# Substitutions in an antibody Fv against ribosomal protein uL24

The target is large ribosomal subunit protein uL24: MAKPKIKFVPDSLHVKTGDIVYVISGKDKKMTGKVLKVFPKKGKIIVEGINIVTKHLKPSQVNPQGGVVQKEAAIFSSKVMLFDEKTKSPTRVGYEVRDGKKVRISKKSGEII

The starting Fv, numbered sequentially along each chain: VH: QVQLVQSGGGVVQPGRSLKLSCLASGYSITSNQMNWVKQRPGRGLEWIGRIYPDIDFKHYNQDFKDRFTISRDKSKNTLYLQMNSLRPEDTAVYYCARQKGRDLIDWGQGTLVTVSS VL: DIQMTQSPSTLSASVGDRVTITCKASENIRDLLSWYQQKPGKAPKLLIYGASILQTGVPSRFSGSGSGTDFTLTISSLQPDDFATYYCGQLPFDDMTFGQGTKVEVK

Co-folded model of the target and the binder:
Amino acid sequence: MAKPKIKFVPDSLHVKTGDIVYVISGKDKKMTGKVLKVFPKKGKIIVEGINIVTKHLKPSQVNPQGGVVQKEAAIFSSKVMLFDEKTKSPTRVGYEVRDGKKVRISKKSGEII
Amino acid sequence: QVQLVQSGGGVVQPGRSLKLSCLASGYSITSNQMNWVKQRPGRGLEWIGRIYPDIDFKHYNQDFKDRFTISRDKSKNTLYLQMNSLRPEDTAVYYCARQKGRDLIDWGQGTLVTVSS
Amino acid sequence: DIQMTQSPSTLSASVGDRVTITCKASENIRDLLSWYQQKPGKAPKLLIYGASILQTGVPSRFSGSGSGTDFTLTISSLQPDDFATYYCGQLPFDDMTFGQGTKVEVK
Repeated sequence: MAKPKIKFVPDSLHVKTGDIVYVISGKDKKMTGKVLKVFPKKGKIIVEGINIVTKHLKPSQVNPQGGVVQKEAAIFSSKVMLFDEKTKSPTRVGYEVRDGKKVRISKKSGEII
Repeated sequence: QVQLVQSGGGVVQPGRSLKLSCLASGYSITSNQMNWVKQRPGRGLEWIGRIYPDIDFKHYNQDFKDRFTISRDKSKNTLYLQMNSLRPEDTAVYYCARQKGRDLIDWGQGTLVTVSS
Repeated sequence: DIQMTQSPSTLSASVGDRVTITCKASENIRDLLSWYQQKPGKAPKLLIYGASILQTGVPSRFSGSGSGTDFTLTISSLQPDDFATYYCGQLPFDDMTFGQGTKVEVK
């Protein structure tokens, strides 16, 4: 079959775990970070150092004192662009078929990423 | 428990090079960003740069990028700082540090580099 | 780069004193500030992150407060182990910057 199914891939995000991304909007605009987790169904991601929120832990058997911690909360993947390390800049992504496989391409450098 | 054990320092003449090592144990260096920090005698802390060791992506303080290179060997779980064209003002203790989120949560013991003519 | 200014540069205190150290950022960094403790001949150690959250194992006599540009580290009752140099630090956009340090020494 020569033609791929192009219409839309709703469970696929332009970024994946381990990518370095650049935040384009919101309070963390212009920051970069590594994607820690992807939630394809919700279109969200967790990025190290991004959208840090304060969480109050209730006292419990395992943590009798409770406490306060900070951790990354999810953001919409639409708030980030992939960071192309070759050009040292944010890039949009594209997709090509190579050797019968769909690969992700940086539109800035043309490299498979 | 995480440990960062540093080595490679010493006394060198101006213009020479040194390569510092930072051996990690208790975790894989690919799990975290790793940083180098400089401290001149009697002075404060100065950030040199960092690396994402899993993808070899680096970011430097502009003051150091021309002479200093951060690298790593994932199979040895080791971070490196290559320092070239050393000057007397490079005399300092150099620390490696593990980053989690936006904080330096674990530090090596430091390596003294002395550049004197 | 964001400049971090600490005061005082040196502070003389006695065991039992309440000690206050300030850190001012040149622009709004929200609560993204850390405090580090360094004893002579030793590496820095993370005390407080997120301006006010104690790192695991840090005694409760340490506390941090502030947001925006003005931050404070407080030691409610100074102990012999607390004579050290303290640094604030932050990571706003990829560069890490530190204050110049505050040395807390015995009176």

All structures and binding effects here are computed by a model, not measured.

## Heavy-chain I55W/G101A

Heavy-chain I55 in CDR-H2 rests against target I20, and the backbone of heavy-chain G101 in CDR-H3 hydrogen-bonds to target E48. What happens when I55W/G101A enlarges both?

The mutant scores far below the starting design, and no reliable bound arrangement emerges. Tryptophan may be too bulky beside target I20, but its effect cannot be separated from the alanine's.

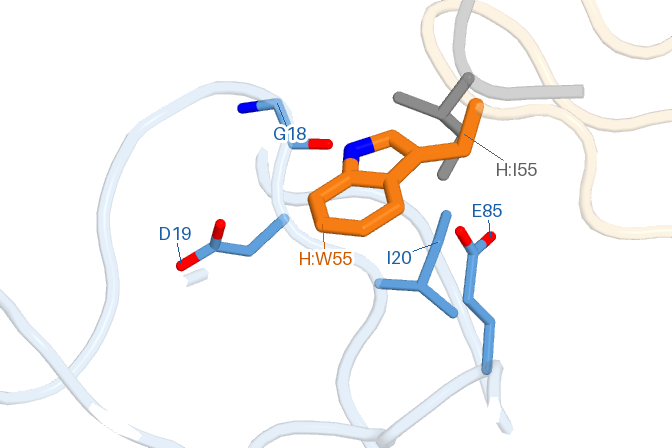
Heavy-chain I55W overlaid on the earlier pose near target I20 and E85, with the old side chain gray, the new one orange and target residues blue. Here and below, any dashes link polar atoms that lie close in one sampled model; the text counts only contacts that most of the models share.

## Light-chain D94N

Light-chain D94 in CDR-L3 hydrogen-bonds to target T32. Does removing its charge with D94N matter?

It scores about level with the starting design, which stays. The asparagine bonds to the backbone of target K30 instead, probably an even exchange of polar contacts.

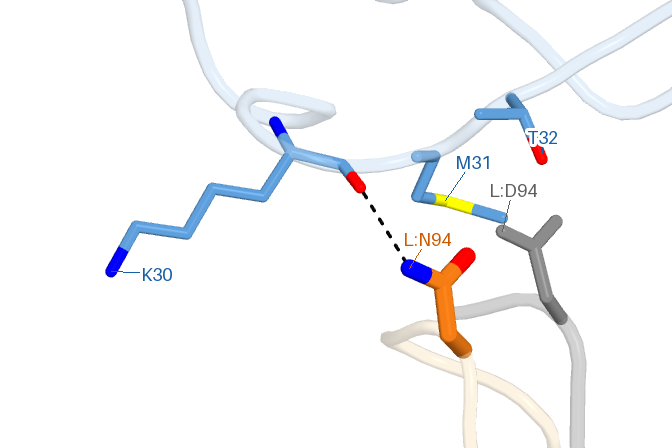
Light-chain D94N beside target K30, M31 and T32.

## Heavy-chain F57D

The ring of heavy-chain F57 in CDR-H2 lies against target F83 and E85. How does the small acid of F57D fare there?

This is a far poorer predicted binder than the starting design, and its placement on the target is uncertain. The likely cost is twofold: aromatic packing with target F83 disappears, and a negative charge arrives beside target E85.

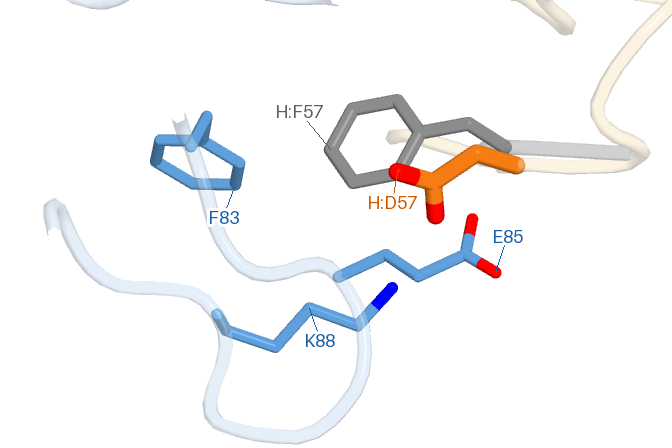
Heavy-chain F57D overlaid on the earlier pose near target F83, E85 and K88.

## Light-chain F93K

Light-chain F93 in CDR-L3 sits against target K30 and M31. What follows when F93K exchanges its ring for a flexible, positive side chain?

The mutant scores above the starting design and becomes the best design so far. The lysine only grazes target K29 and M31, so the contacts do not explain the gain.

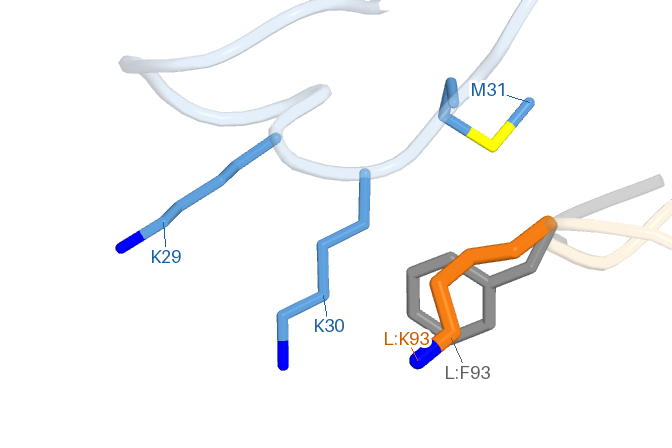
Light-chain F93K beside target K29, K30 and M31.

## Heavy-chain D56K/G101Y

Heavy-chain D56 in CDR-H2 just reaches target E85, while heavy-chain G101 has its backbone bond to target E48. What does D56K/G101Y, a charge reversal plus a large ring, do?

It scores far below the best design so far and is dropped. The model cannot place it with confidence. Lysine should in principle suit a nearby glutamate, which casts suspicion on the rigid tyrosine, but neither substitution is tested alone.

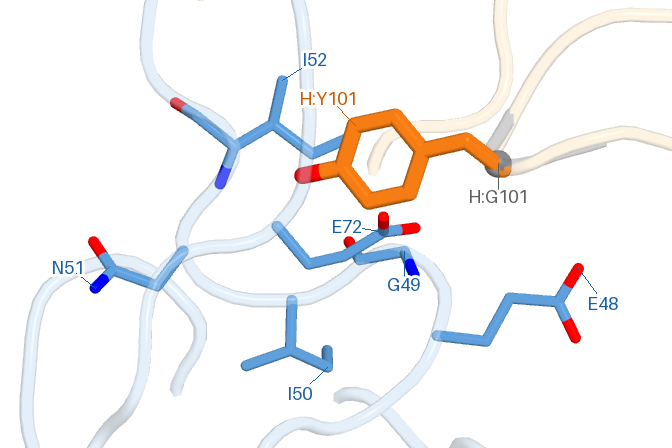
Heavy-chain G101Y overlaid on the earlier pose near target E48, G49, I52 and E72.

## Heavy-chain R102N with light-chain K93L

Heavy-chain R102 in CDR-H3 forms a salt bridge with target D28, lies along target M31, G49 and I52, and hydrogen-bonds to the G49 backbone. Light-chain K93 brushes target K29 and M31. How does R102N/K93L, removing both charges, compare?

A far poorer predicted binder results, and the best design so far stands. There is no dependable structure to inspect. Asparagine is probably too short to reproduce arginine's contacts and cannot form its salt bridge, though the leucine may also contribute.

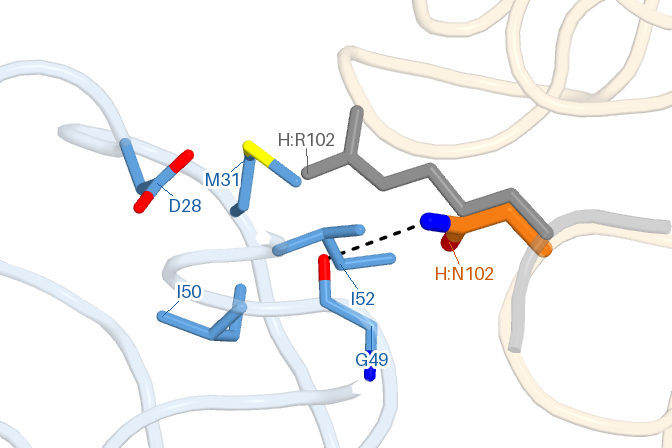
Heavy-chain R102N with target D28, M31, G49 and I52.

## Light-chain L32F

Light-chain L32 in CDR-L1 makes hydrophobic contact with target I52. What is the effect of a larger nonpolar group, L32F?

The mutant scores below the best design so far and is set aside. Phenylalanine still meets target I52. Light-chain R30 gains a bond to the backbone of target K27 and escapes that residue's charge, but heavy-chain G101 loses its bond to target E48. The ring may shift its neighbors without adding useful packing.

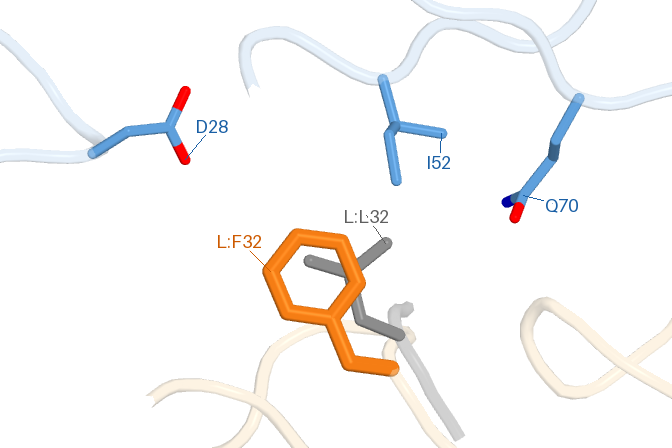
Light-chain L32F among target D28, I52 and Q70.

## Light-chain P92E/D94N

In CDR-L3, light-chain P92 scarcely contacts target M31, and light-chain D94 now has no consistent partner. What comes of moving the loop's negative charge with P92E/D94N?

This is a better predicted binder, and both substitutions join F93K in the best design so far. Light-chain N94 hydrogen-bonds to the backbones of target K30 and T32 and to the T32 side chain, and rests on target M31. Light-chain E92 lies near target D28, a seemingly unfavorable pairing of acids. Since D94N alone made little difference earlier, replacing the proline or having lysine next door may help the amide reach its partners.

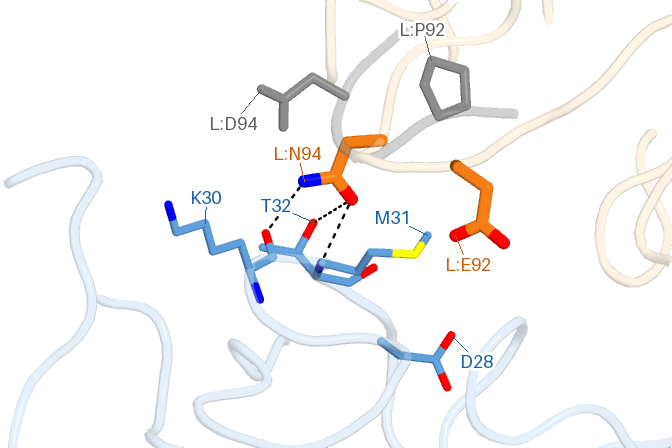
Light-chain P92E/D94N with target D28, K30, M31 and T32.

## Light-chain D31N/I53L

Light-chain D31 in CDR-L1 hydrogen-bonds to target Q70, and light-chain I53 in CDR-L2 covers target strand residues V68, V69 and Q70. Does the conservative pair D31N/I53L change anything?

It scores below the best design so far and is not kept. Asparagine bonds to target T54 as well as Q70, and leucine keeps isoleucine's partners, so the contacts offer no clear reason for the decline.

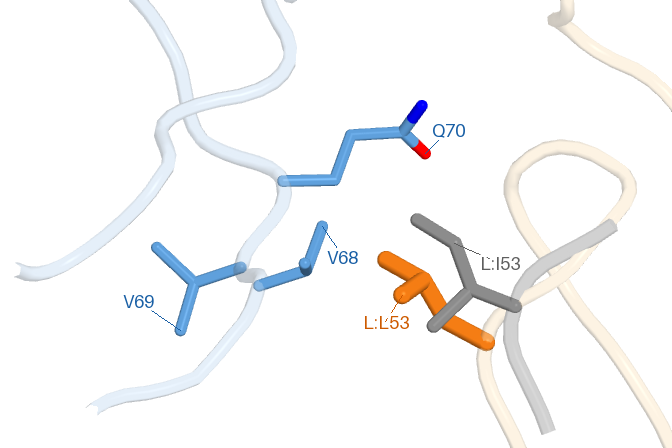
Light-chain I53L beside target V68, V69 and Q70.

## Light-chain L32Y/K93Y

Light-chain L32 leans on target I52, while light-chain K93 has only glancing contact with target M31. What if L32Y/K93Y puts tyrosine at both?

Predicted binding is about unchanged, so the best design so far remains. Light-chain Y32 keeps the packing with target I52 and adds a bond to its backbone, while light-chain Y93 merely skims target M31. The new bond might offset the cost of a ring seen with L32F, but the second substitution clouds that comparison.

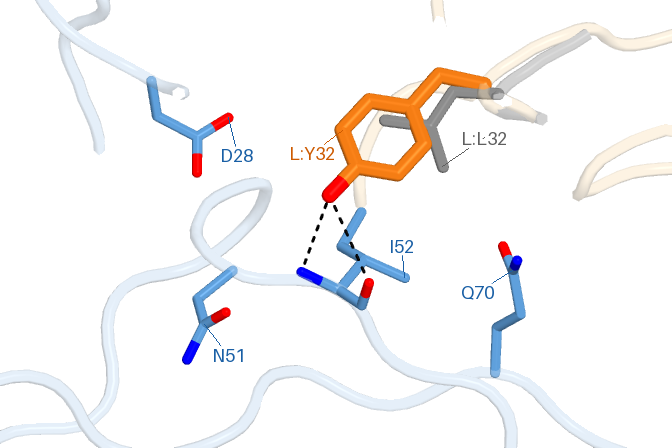
Light-chain L32Y near target D28, N51, I52 and Q70.

## Heavy-chain G101D

Heavy-chain G101 now makes only faint contact with target E48 and E72. How does G101D fare at this spot?

The mutant is a poorer predicted binder than the best design so far, and glycine stays. Aspartate bonds to the backbone of target G49 and contacts target G49 and I52, while heavy-chain R102 loses its packing against both. The new acid also sits close to target E48 and E72. Repulsion and the disturbed arginine probably outweigh the added contacts.

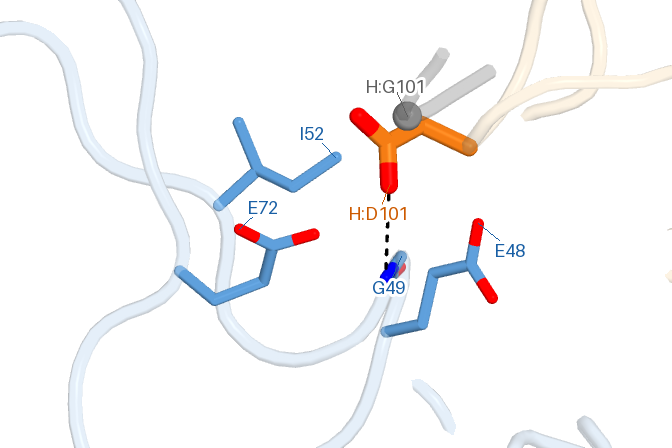
Heavy-chain G101D among target E48, G49, I52 and E72.

## Heavy-chain G101L with light-chain K93R

Heavy-chain G101 hardly engages target E48 and E72, and light-chain K93 hardly engages target M31. What does G101L/K93R bring, adding a hydrophobic side chain at one site and keeping the charge at the other?

It scores above the best design so far, and both substitutions are carried forward. Leucine nestles against target I52, Q70, K71 and E72, the new arginine meets target K30, and heavy-chain H59 settles against target T32. Some contacts go, including the bond from light-chain D31 to target Q70. Leucine plausibly fills empty space without aspartate's repulsion, although the gain belongs to the pair.

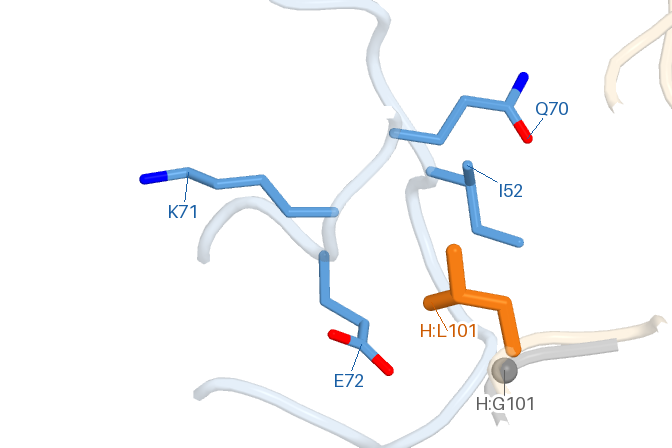
Heavy-chain G101L with target I52, Q70, K71 and E72.

## Heavy-chain D54N with light-chain Y49K

Heavy-chain D54 in CDR-H2 lies against target K34 and forms a salt bridge with it. Light-chain Y49, a framework residue, rests on target Q70. How does the more positive D54N/Y49K compare?

The pair scores below the best design so far and is discarded. Each new residue only just reaches the old partner. Heavy-chain Y52 gains a bond to target T32, but heavy-chain I55, F57 and L101 each lose some packing. Losing the salt bridge, the ring or both could be responsible.

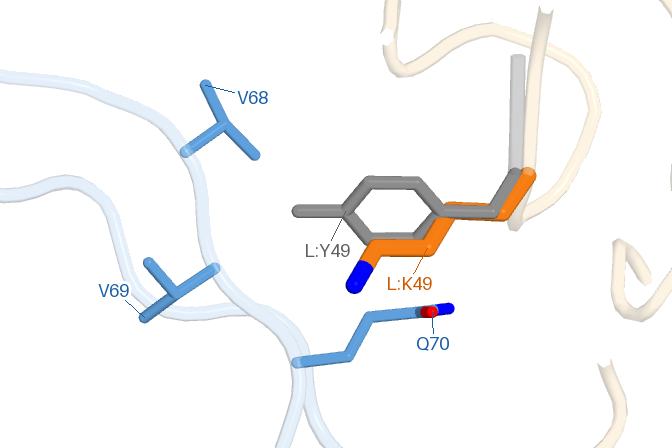
Light-chain Y49K near target V68, V69 and Q70.

## Heavy-chain R102I with light-chain N94H

Heavy-chain R102 pairs with target D28, bonds to the target G49 backbone and lies along target M31 and I52. Light-chain N94 hydrogen-bonds to target K30 and T32 and contacts target M31. What happens with R102I/N94H?

This mutant is a far poorer predicted binder, leaving the best design so far in place. Isoleucine retains only the contact with target I52, and histidine just brushes target M31. Stripping polar bonds from both sites likely explains the fall, though each site's share is unknown.

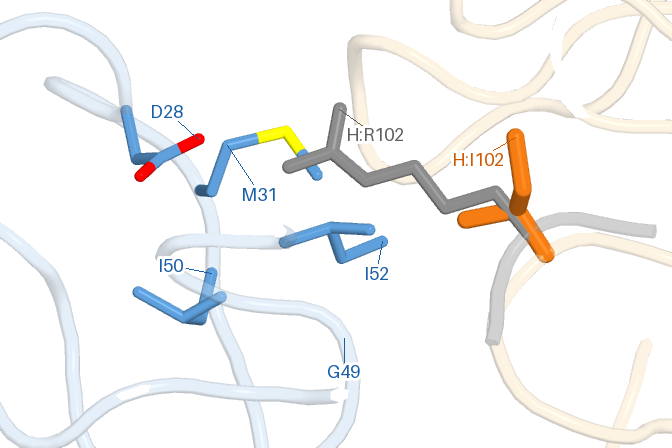
Heavy-chain R102I with target D28, M31, G49 and I52.

## Heavy-chain D54N with light-chain R93I

Heavy-chain D54 has its salt bridge to target K34, and light-chain R93 lies against target K30. What does neutralizing both with D54N/R93I do?

It scores below the best design so far and is not retained. Isoleucine still contacts target K30, while asparagine leaves target K34 for a bond to the target G18 backbone. Heavy-chain T30 and Y52 also gain hydrogen bonds. Both mutants containing D54N decline, which suggests that the salt bridge matters, although neither isolates it.

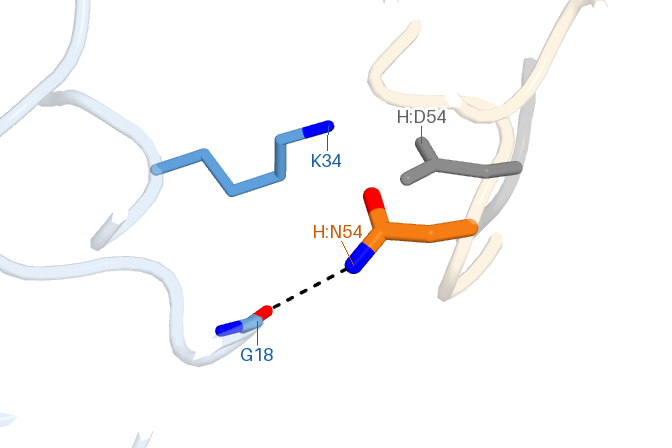
Heavy-chain D54N with target G18 and K34.

## Light-chain Y49F

Light-chain Y49 sits against target Q70. Does removing its hydroxyl with Y49F make a difference?

The mutant scores on a par with the best design so far, and tyrosine is kept. Phenylalanine makes the same contact, suggesting that the ring does the work here.

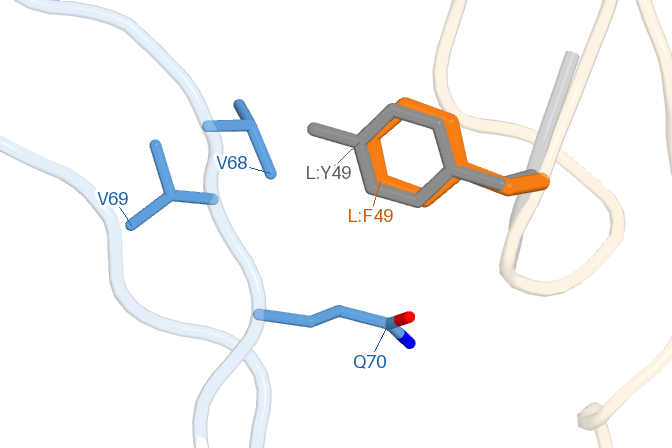
Light-chain Y49F beside target V68, V69 and Q70.

## The final design and what uL24 wants

The overall best design carries heavy-chain G101L and light-chain P92E/F93R/D94N. It scores far above the starting design, and its interface is predicted with confidence.

Its sequence: VH: QVQLVQSGGGVVQPGRSLKLSCLASGYSITSNQMNWVKQRPGRGLEWIGRIYPDIDFKHYNQDFKDRFTISRDKSKNTLYLQMNSLRPEDTAVYYCARQKLRDLIDWGQGTLVTVSS VL: DIQMTQSPSTLSASVGDRVTITCKASENIRDLLSWYQQKPGKAPKLLIYGASILQTGVPSRFSGSGSGTDFTLTISSLQPDDFATYYCGQLERNDMTFGQGTKVEVK

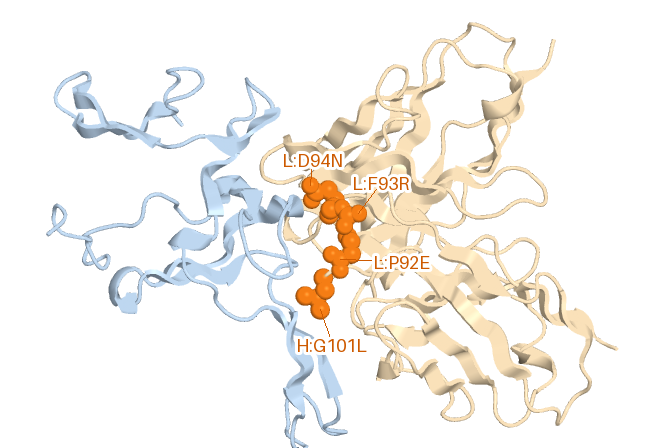
The whole final complex, with the target pale blue, the binder pale orange and side chains that differ from the start as orange spheres.

The predictions favor an aromatic ring at heavy-chain 57 against target F83. With less certainty, because the evidence comes from paired substitutions, they favor arginine at heavy-chain 102 to span target D28, M31, G49 and I52, and an acid at heavy-chain 54 facing target K34.

The combinations that score best also place leucine at heavy-chain 101, between target I52 and the Q70–E72 strand, and asparagine at light-chain 94, bonding along target K30–T32. These come with glutamate at light-chain 92 and a long basic residue at light-chain 93. At light-chain 49, tyrosine and phenylalanine serve about equally.

The predictions argue against acids at heavy-chain 57 or 101, where target glutamates lie close, and against phenylalanine at light-chain 32. Large rings at heavy-chain 55 and 101 are suspect, though never tested alone. Extra hydrogen bonds do not reliably improve predicted binding, especially when they come with a lost salt bridge or disturbed packing.